Mutating a nanobody against a VRR-NUC domain

A tryptophan on a strand, with its broad aromatic ring, is the landmark of this site on a VRR-NUC domain-containing protein from Pseudomonadota. The site also includes hydrophobic side chains, charged helix residues and exposed backbone. Every structure and binding effect described here is computed, and none has been measured.

Target sequence: MRESTIEDYLVKRVKEMGGEIRKVRWIGRNGAPDRLVMLPEWSCWVELKAPGEKAKPHQIREHERIRKAGLSVAVIDSLEGVDELLGVV

Starting nanobody: EVQLVESGGGLVQAGGSLRLSCVASGIDISGDVLAWYRQPPGNERDWVATIRGGRTKYADSVKGRFTVSRDNAKNTLYLQMNSLEPEDTATYYCWDINYTIWGQGTLVTVSS

The two are predicted to dock like this:
Amino acid sequence: MRESTIEDYLVKRVKEMGGEIRKVRWIGRNGAPDRLVMLPEWSCWVELKAPGEKAKPHQIREHERIRKAGLSVAVIDSLEGVDELLGVV
Amino acid sequence: EVQLVESGGGLVQAGGSLRLSCVASGIDISGDVLAWYRQPPGNERDWVATIRGGRTKYADSVKGRFTVSRDNAKNTLYLQMNSLEPEDTATYYCWDINYTIWGQGTLVTVSS
Repeated sequence: MRESTIEDYLVKRVKEMGGEIRKVRWIGRNGAPDRLVMLPEWSCWVELKAPGEKAKPHQIREHERIRKAGLSVAVIDSLEGVDELLGVV
Repeated sequence: EVQLVESGGGLVQAGGSLRLSCVASGIDISGDVLAWYRQPPGNERDWVATIRGGRTKYADSVKGRFTVSRDNAKNTLYLQMNSLEPEDTATYYCWDINYTIWGQGTLVTVSS
């Protein structure tokens, strides 16, 4: 299963829930998570990976910086992970 | 090192109550999607409850009896279990969806 299949599923599920989702890239900086998910009362930065793949070291460092700023980050590598992340409406 | 450590399990009679705790170390779990699962003896792990932000969701079998909550200052997830039934006997695990990490589990035994 490709990373893009998991990402497309995340996008579909967020839209079905009435949420907003954006593909993100930092200008002049590496390591941005792939997507920002926005639901009522909750938002989360999401790094998508193919099954069994892990975030790269520079991505982990950026995730830590985002979390220190008080924001949520998840690394998701499966359709089940997408459902678990979004399962509370 | 990132760890989730459950505690508060034990032997309790039917109709009784227990509160489970899950303490995180090495990560800050505020903002994370957190869940409780349970594994009855000889069975698969079943979903119990999830908390995301201020929203909670429960398996039908525990609605009205169990309450999930978190204390961000203590970096701790809780499960308050009331009106316990023998069918609630299981090892209870906490799960951080954002980091994809399980705790070690705490055994709850409910006797009739």

Numbering runs sequentially along each chain, without an antibody numbering scheme. At the start, the binder's V33 and R52 rest against that tryptophan, target W42. Binder D32 and Y99 engage target R67, binder Y37 and W95 hydrogen-bond to target E84, and binder N98 lies along the target from S72 to V75. Each mutant is made from, and compared with, the best design so far. All mutations are in the binder.

1. G31N with Y99D is predicted to bind far more weakly. In CDR1, G31 made backbone hydrogen bonds to target W42 and S72, while Y99 in CDR3 lay against target R67 and hydrogen-bonded to it. Aspartate could complement that arginine's charge but lacks the ring's surface. No reliable pose emerges to show which change matters.

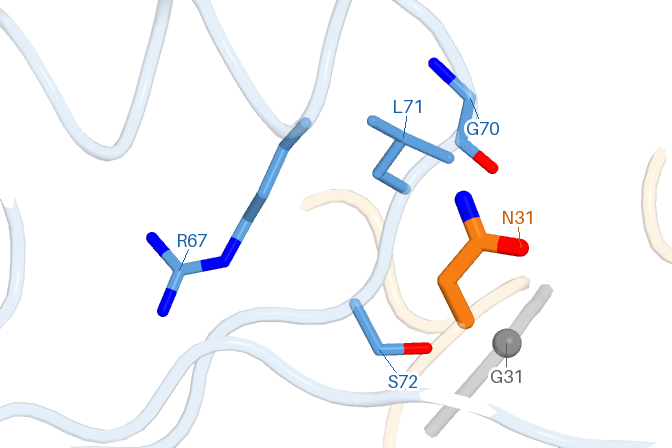
G31N near target R67, G70, L71 and S72, with the old side chain gray, the new one orange and target residues blue. These views use one predicted model apiece and draw its polar contacts as dashes; a bond that most other predictions lack is treated as absent in the text.

2. G31N with R52Y ranks far lower. R52, in CDR2, packed against target W42 and V88 and hydrogen-bonded to the backbone of L86 and V88, a reach that rigid tyrosine may not reproduce. The placement is again uncertain. G31N is common to both mutants so far, but its own effect is not isolated.

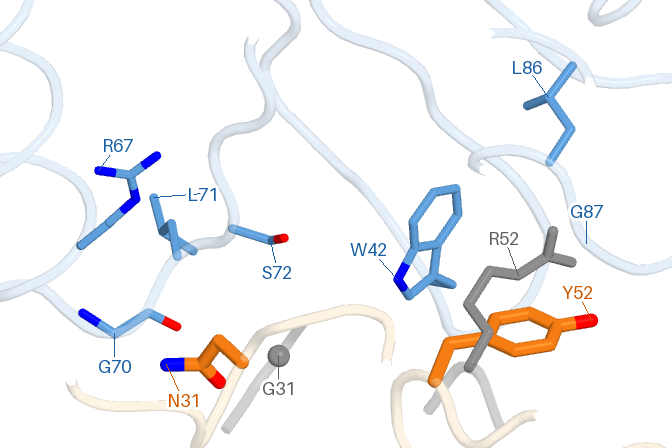
R52Y and G31N with target W42, S72, L86 and G87.

3. The combination of D32Y and N98D is a much poorer predicted binder, with no dependable pose. Tyrosine removes the charge behind D32's salt bridge to target R67. N98 hydrogen-bonded to target S72 and the V73 backbone, packed against V73 and A74, and paired backbones with V75. Aspartate has a similar shape but lacks the amide's hydrogen-bond donor.

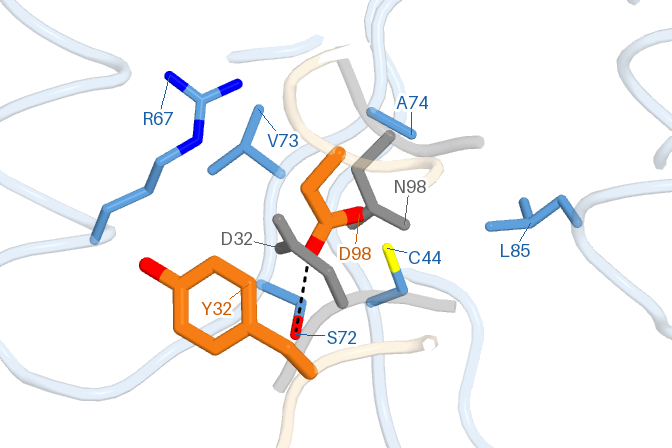
N98D and D32Y with target R67, S72, V73 and A74.

4. R52H plus G53A is predicted to bind far worse. Histidine is probably too short for arginine's bonds to the target backbone, and alanine may restrict CDR2 where G53 only grazed target W42. Without a trustworthy pose, both explanations are tentative.

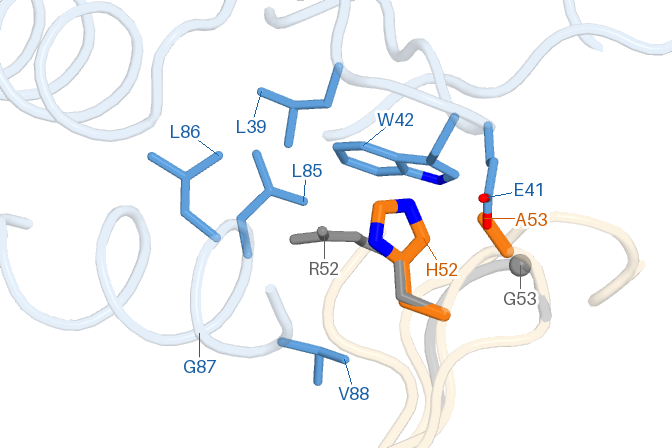
R52H and G53A, overlaid on the earlier design's pose, near target W42, L86 and V88.

5. K57G ranks higher and becomes the best design so far. This CDR2 lysine only brushed target G87 and V88, and glycine just skims V89. Elsewhere, hydrogen bonds from the binder's D28 backbone to target R67 and from N98 to target S72 disappear. The contacts do not explain the gain.

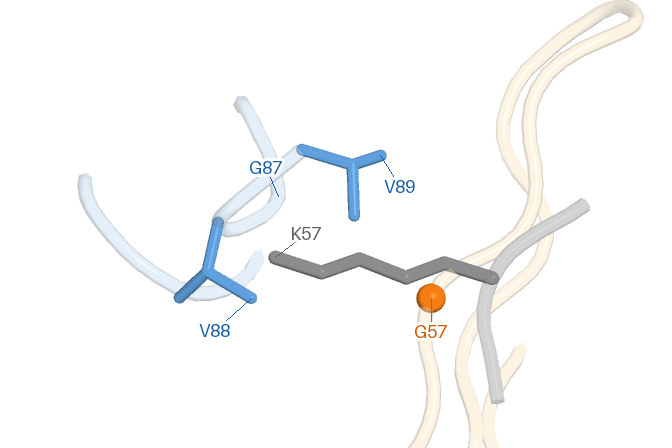
K57G beside target G87, V88 and V89.

6. D32W with T56Y, made on the new G57 background, is far inferior by the score. Tryptophan replaces the charged partner of target R67 with a bulky neutral ring, and tyrosine enlarges a CDR2 residue that scarcely met target V89. The missing salt bridge is a plausible cause, though the pose is unresolved.

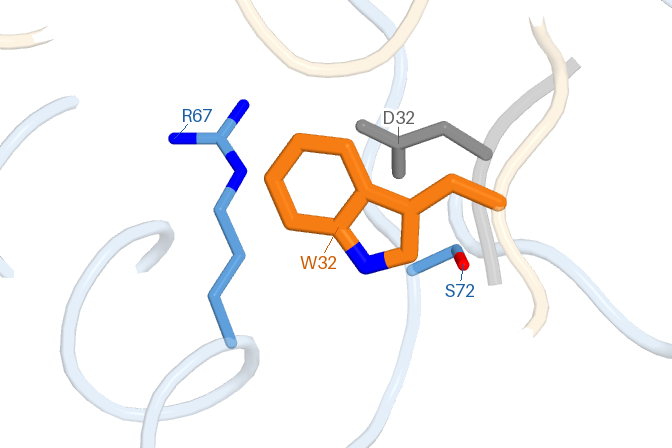
D32W beside target R67 and S72.

7. With G57D and I97V, the nanobody is predicted to bind much more weakly. D57 finds no lasting target contact. In CDR3, I97 packed against target I76, E84 and L85, and the shorter valine no longer reaches I76. Neighbouring N98 also loses its backbone pairing with target V75, so the smaller side chain may loosen the loop, although G57D could contribute.

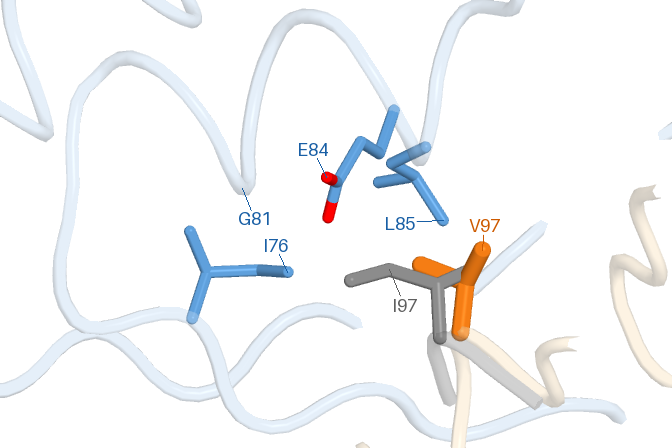
I97V among target I76, G81, E84 and L85.

8. D28W with N98D ranks far lower, and its binding position is uncertain. D28, in CDR1, had only marginal contact with target R67, whereas N98 was closely engaged with target V73, A74 and V75. As in mutant 3, suspicion falls on a negative charge placed near backbone carbonyls, but the added tryptophan cannot be excluded.

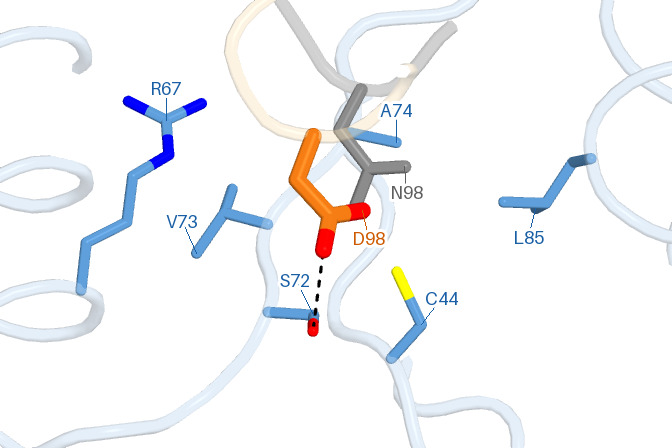
N98D beside target S72, V73 and A74.

9. G31T with T100K is predicted to bind more tightly, and both mutations are carried forward. T31 gives up glycine's backbone bond to target W42, keeps the one to S72 and adds packing against L71 and S72. In CDR3, T100 hardly met target V75, while the longer, positive lysine forms a salt bridge with target D77. Binder N98 also regains its bond to S72. Either mutation could supply the benefit.

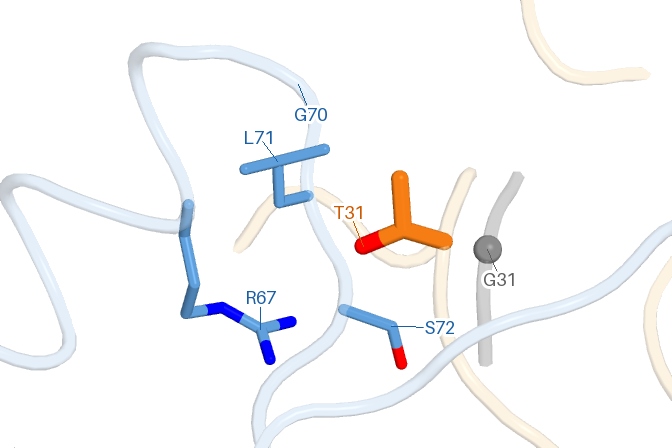
G31T near target G70, L71 and S72.

10. D32S plus N98H makes a far poorer predicted binder. Serine cannot form a salt bridge with target R67, and histidine's ring may fit badly where asparagine's compact amide met target S72 and V73. No convincing pose helps separate these possibilities.

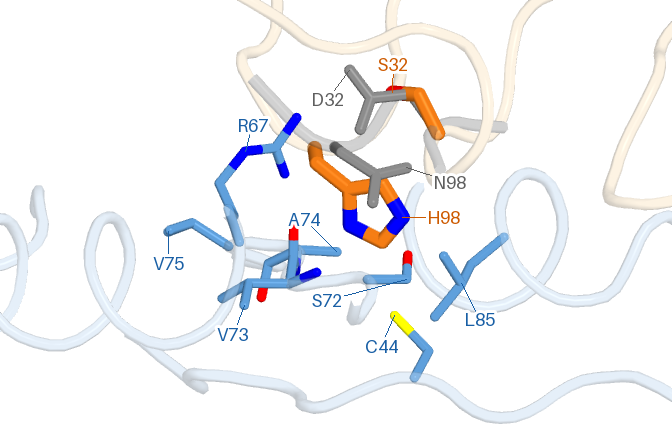
N98H and D32S, overlaid on the earlier design's pose, near target R67, S72, V73 and V75.

11. K100R ranks about the same, so lysine stays. Arginine preserves the salt bridge with target D77, packs against V75 and D77, and adds hydrogen bonds to the backbone of target E53 and V75. The shared positive charge may be what counts, since the extra contacts bring no clear advantage.

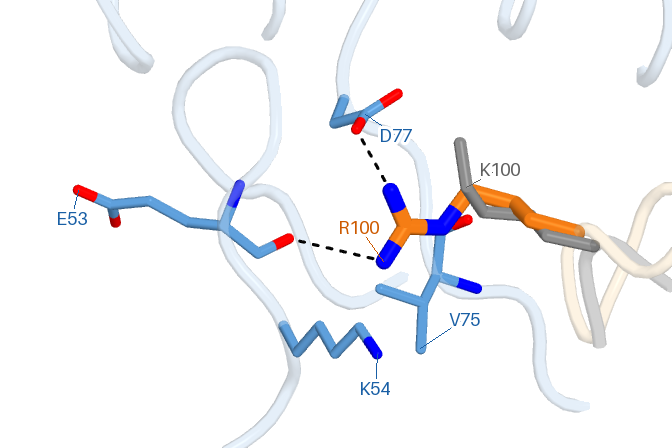
K100R with target E53, V75 and D77.

12. T31I with R52H is predicted to bind much worse. I31 packs against target G70 and L71 but loses threonine's contact with S72, including the backbone bond. H52 touches target W42 and L86 without arginine's hydrogen bond to the L86 backbone, and binder N98 no longer pairs with target V75. Packing seems a poor substitute for these bonds.

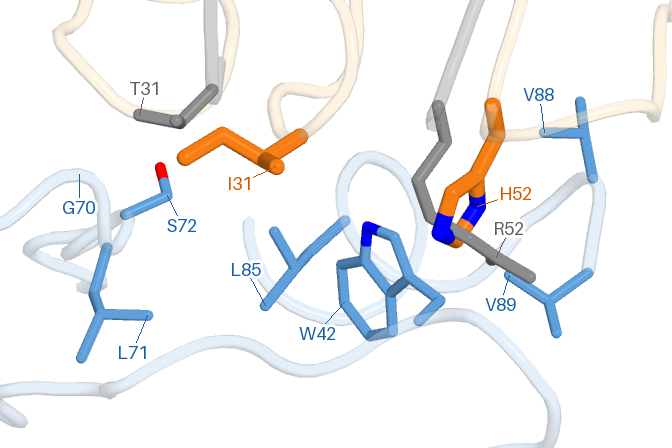
R52H and T31I with target W42, G70, L71 and S72.

13. R52K alone is predicted to bind more weakly. Lysine still lies against target W42 and bonds to the L86 backbone, so the contacts leave the drop unexplained. Arginine's flat guanidinium group may suit the tryptophan and nearby carbonyls better, which would also fit the tyrosine and histidine mutants.

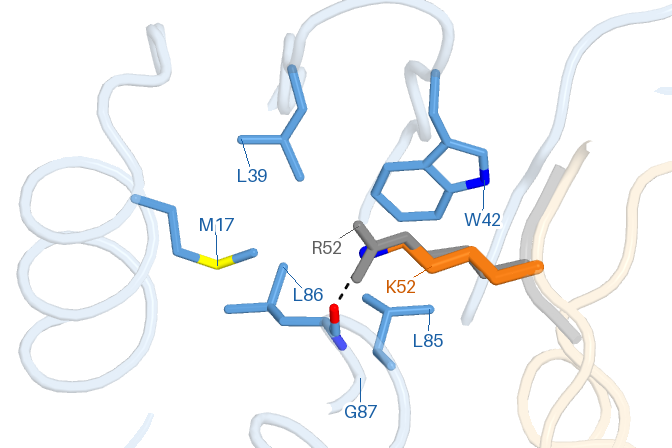
R52K near target W42, L85 and L86.

14. G53E with I97H ranks far lower and yields no credible pose. Glutamate adds bulk and charge where glycine skimmed target W42. Histidine puts a polar ring where isoleucine packed against target E84 and L85, a spot that may need a well-fitting aliphatic side chain.

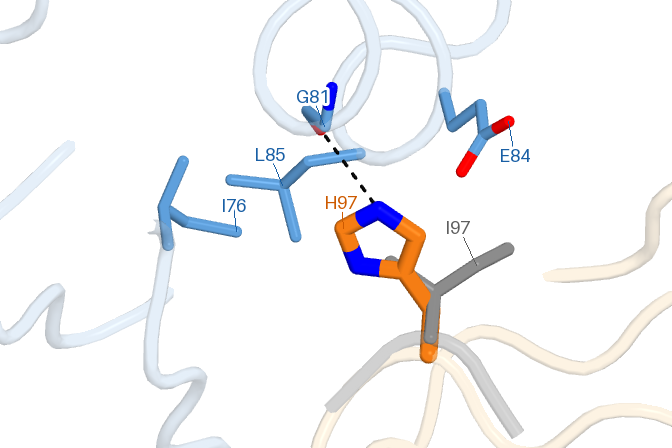
I97H among target I76, E84 and L85.

15. D32P by itself is a far poorer predicted binder, with no reliable placement. Proline removes the charge that paired with target R67, as did tyrosine, tryptophan and serine. This isolates position 32 as sensitive, though proline may also distort the CDR1 backbone.

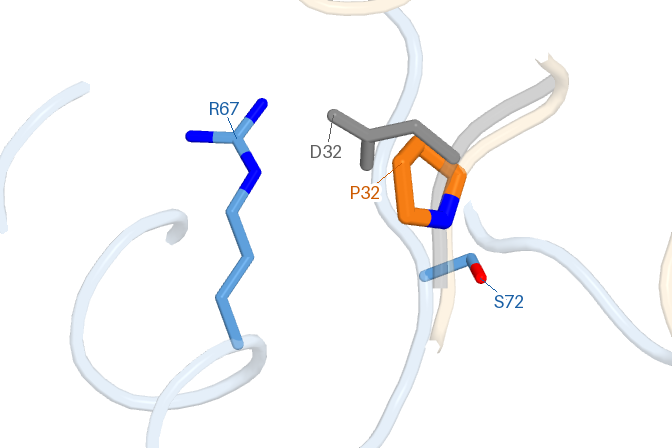
D32P beside target R67 and S72.

16. G54R with Y99F is superior by the score, and both mutations join the best design so far. In CDR2, G54 had no stable target contact, and arginine only grazes target E41. Y99 had hydrogen-bonded to target E64 and R67. Phenylalanine loses those bonds but keeps the packing on R67 and extends it to V73 and V75. The ring may matter more than the hydroxyl, although R54 could share the credit.

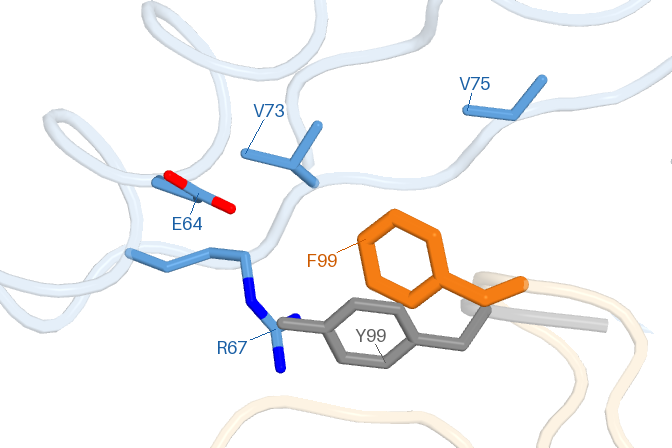
Y99F among target E64, R67, V73 and V75.

17. V33M is predicted to bind far more weakly. This CDR1 valine packed against target W42 and L85, and methionine keeps only L85. CDR2 contacts shift too: binder T50 moves from target V88 to V89, and R52 loses V88 while gaining a bond to the L85 backbone. The longer side chain appears to upset a close fit.

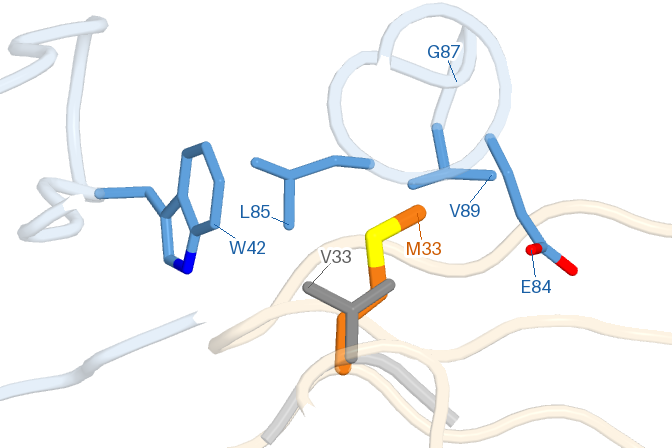
V33M among target W42, L85 and V89.

18. T31G with N98L ranks much lower. Glycine restores the backbone bond to target W42 but sheds packing on G70, L71 and S72. Leucine packs against target C44 and A74, yet loses all of asparagine's hydrogen bonds. Binder R54 gains a salt bridge with target E41, while D28 and D32 lose their links to target R67, and R55 its bond to target V89. Since G31 served in earlier designs, N98L is the likelier cause.

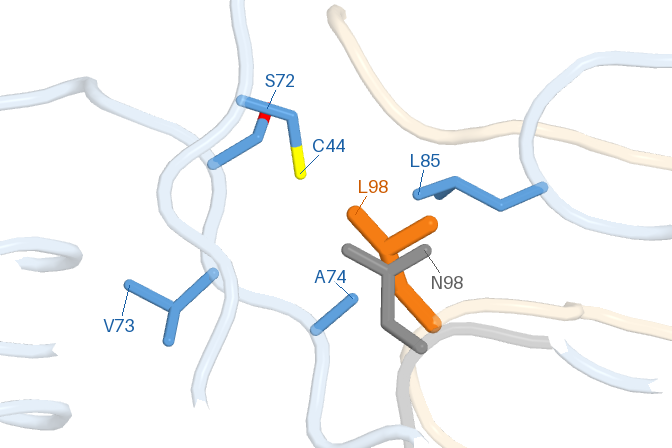
N98L near target C44, S72, V73 and A74.

The best design overall is mutant 16, carrying G31T, G54R, K57G, Y99F and T100K. It is predicted to bind far better than the starting nanobody, with a confidently modelled interface.

Final nanobody: EVQLVESGGGLVQAGGSLRLSCVASGIDISTDVLAWYRQPPGNERDWVATIRGRRTGYADSVKGRFTVSRDNAKNTLYLQMNSLEPEDTATYYCWDINFKIWGQGTLVTVSS

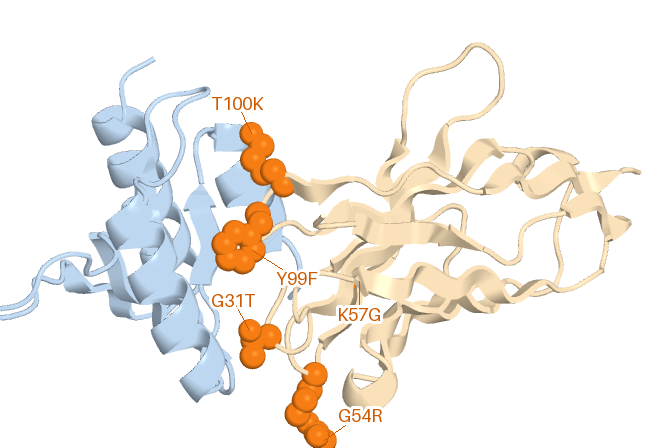
The final complex, with the target pale blue, the binder pale orange and side chains that differ from the start as orange spheres.

For this target, the predictions favor compact valine at binder position 33 against target W42 and L85, with arginine at 52 reaching W42 and the L86 and V88 backbone. They favor aspartate at 32 for target R67, isoleucine at 97 against target L85, and asparagine at 98 bonding along target S72 to V75. The evidence at 97 and 98 comes only from paired mutations. Binder Y37 and W95 supply hydrogen bonds to target E84 but were never varied.

Around this core, the predictions favor glycine over lysine at 57 and, with credit shared between paired mutations, threonine at 31, arginine at 54, phenylalanine at 99 and a positive side chain at 100 facing target D77. They argue against removing the charge at 32, lengthening 33, replacing R52 even with lysine, or trading the hydrogen bonds of N98 for hydrophobic bulk.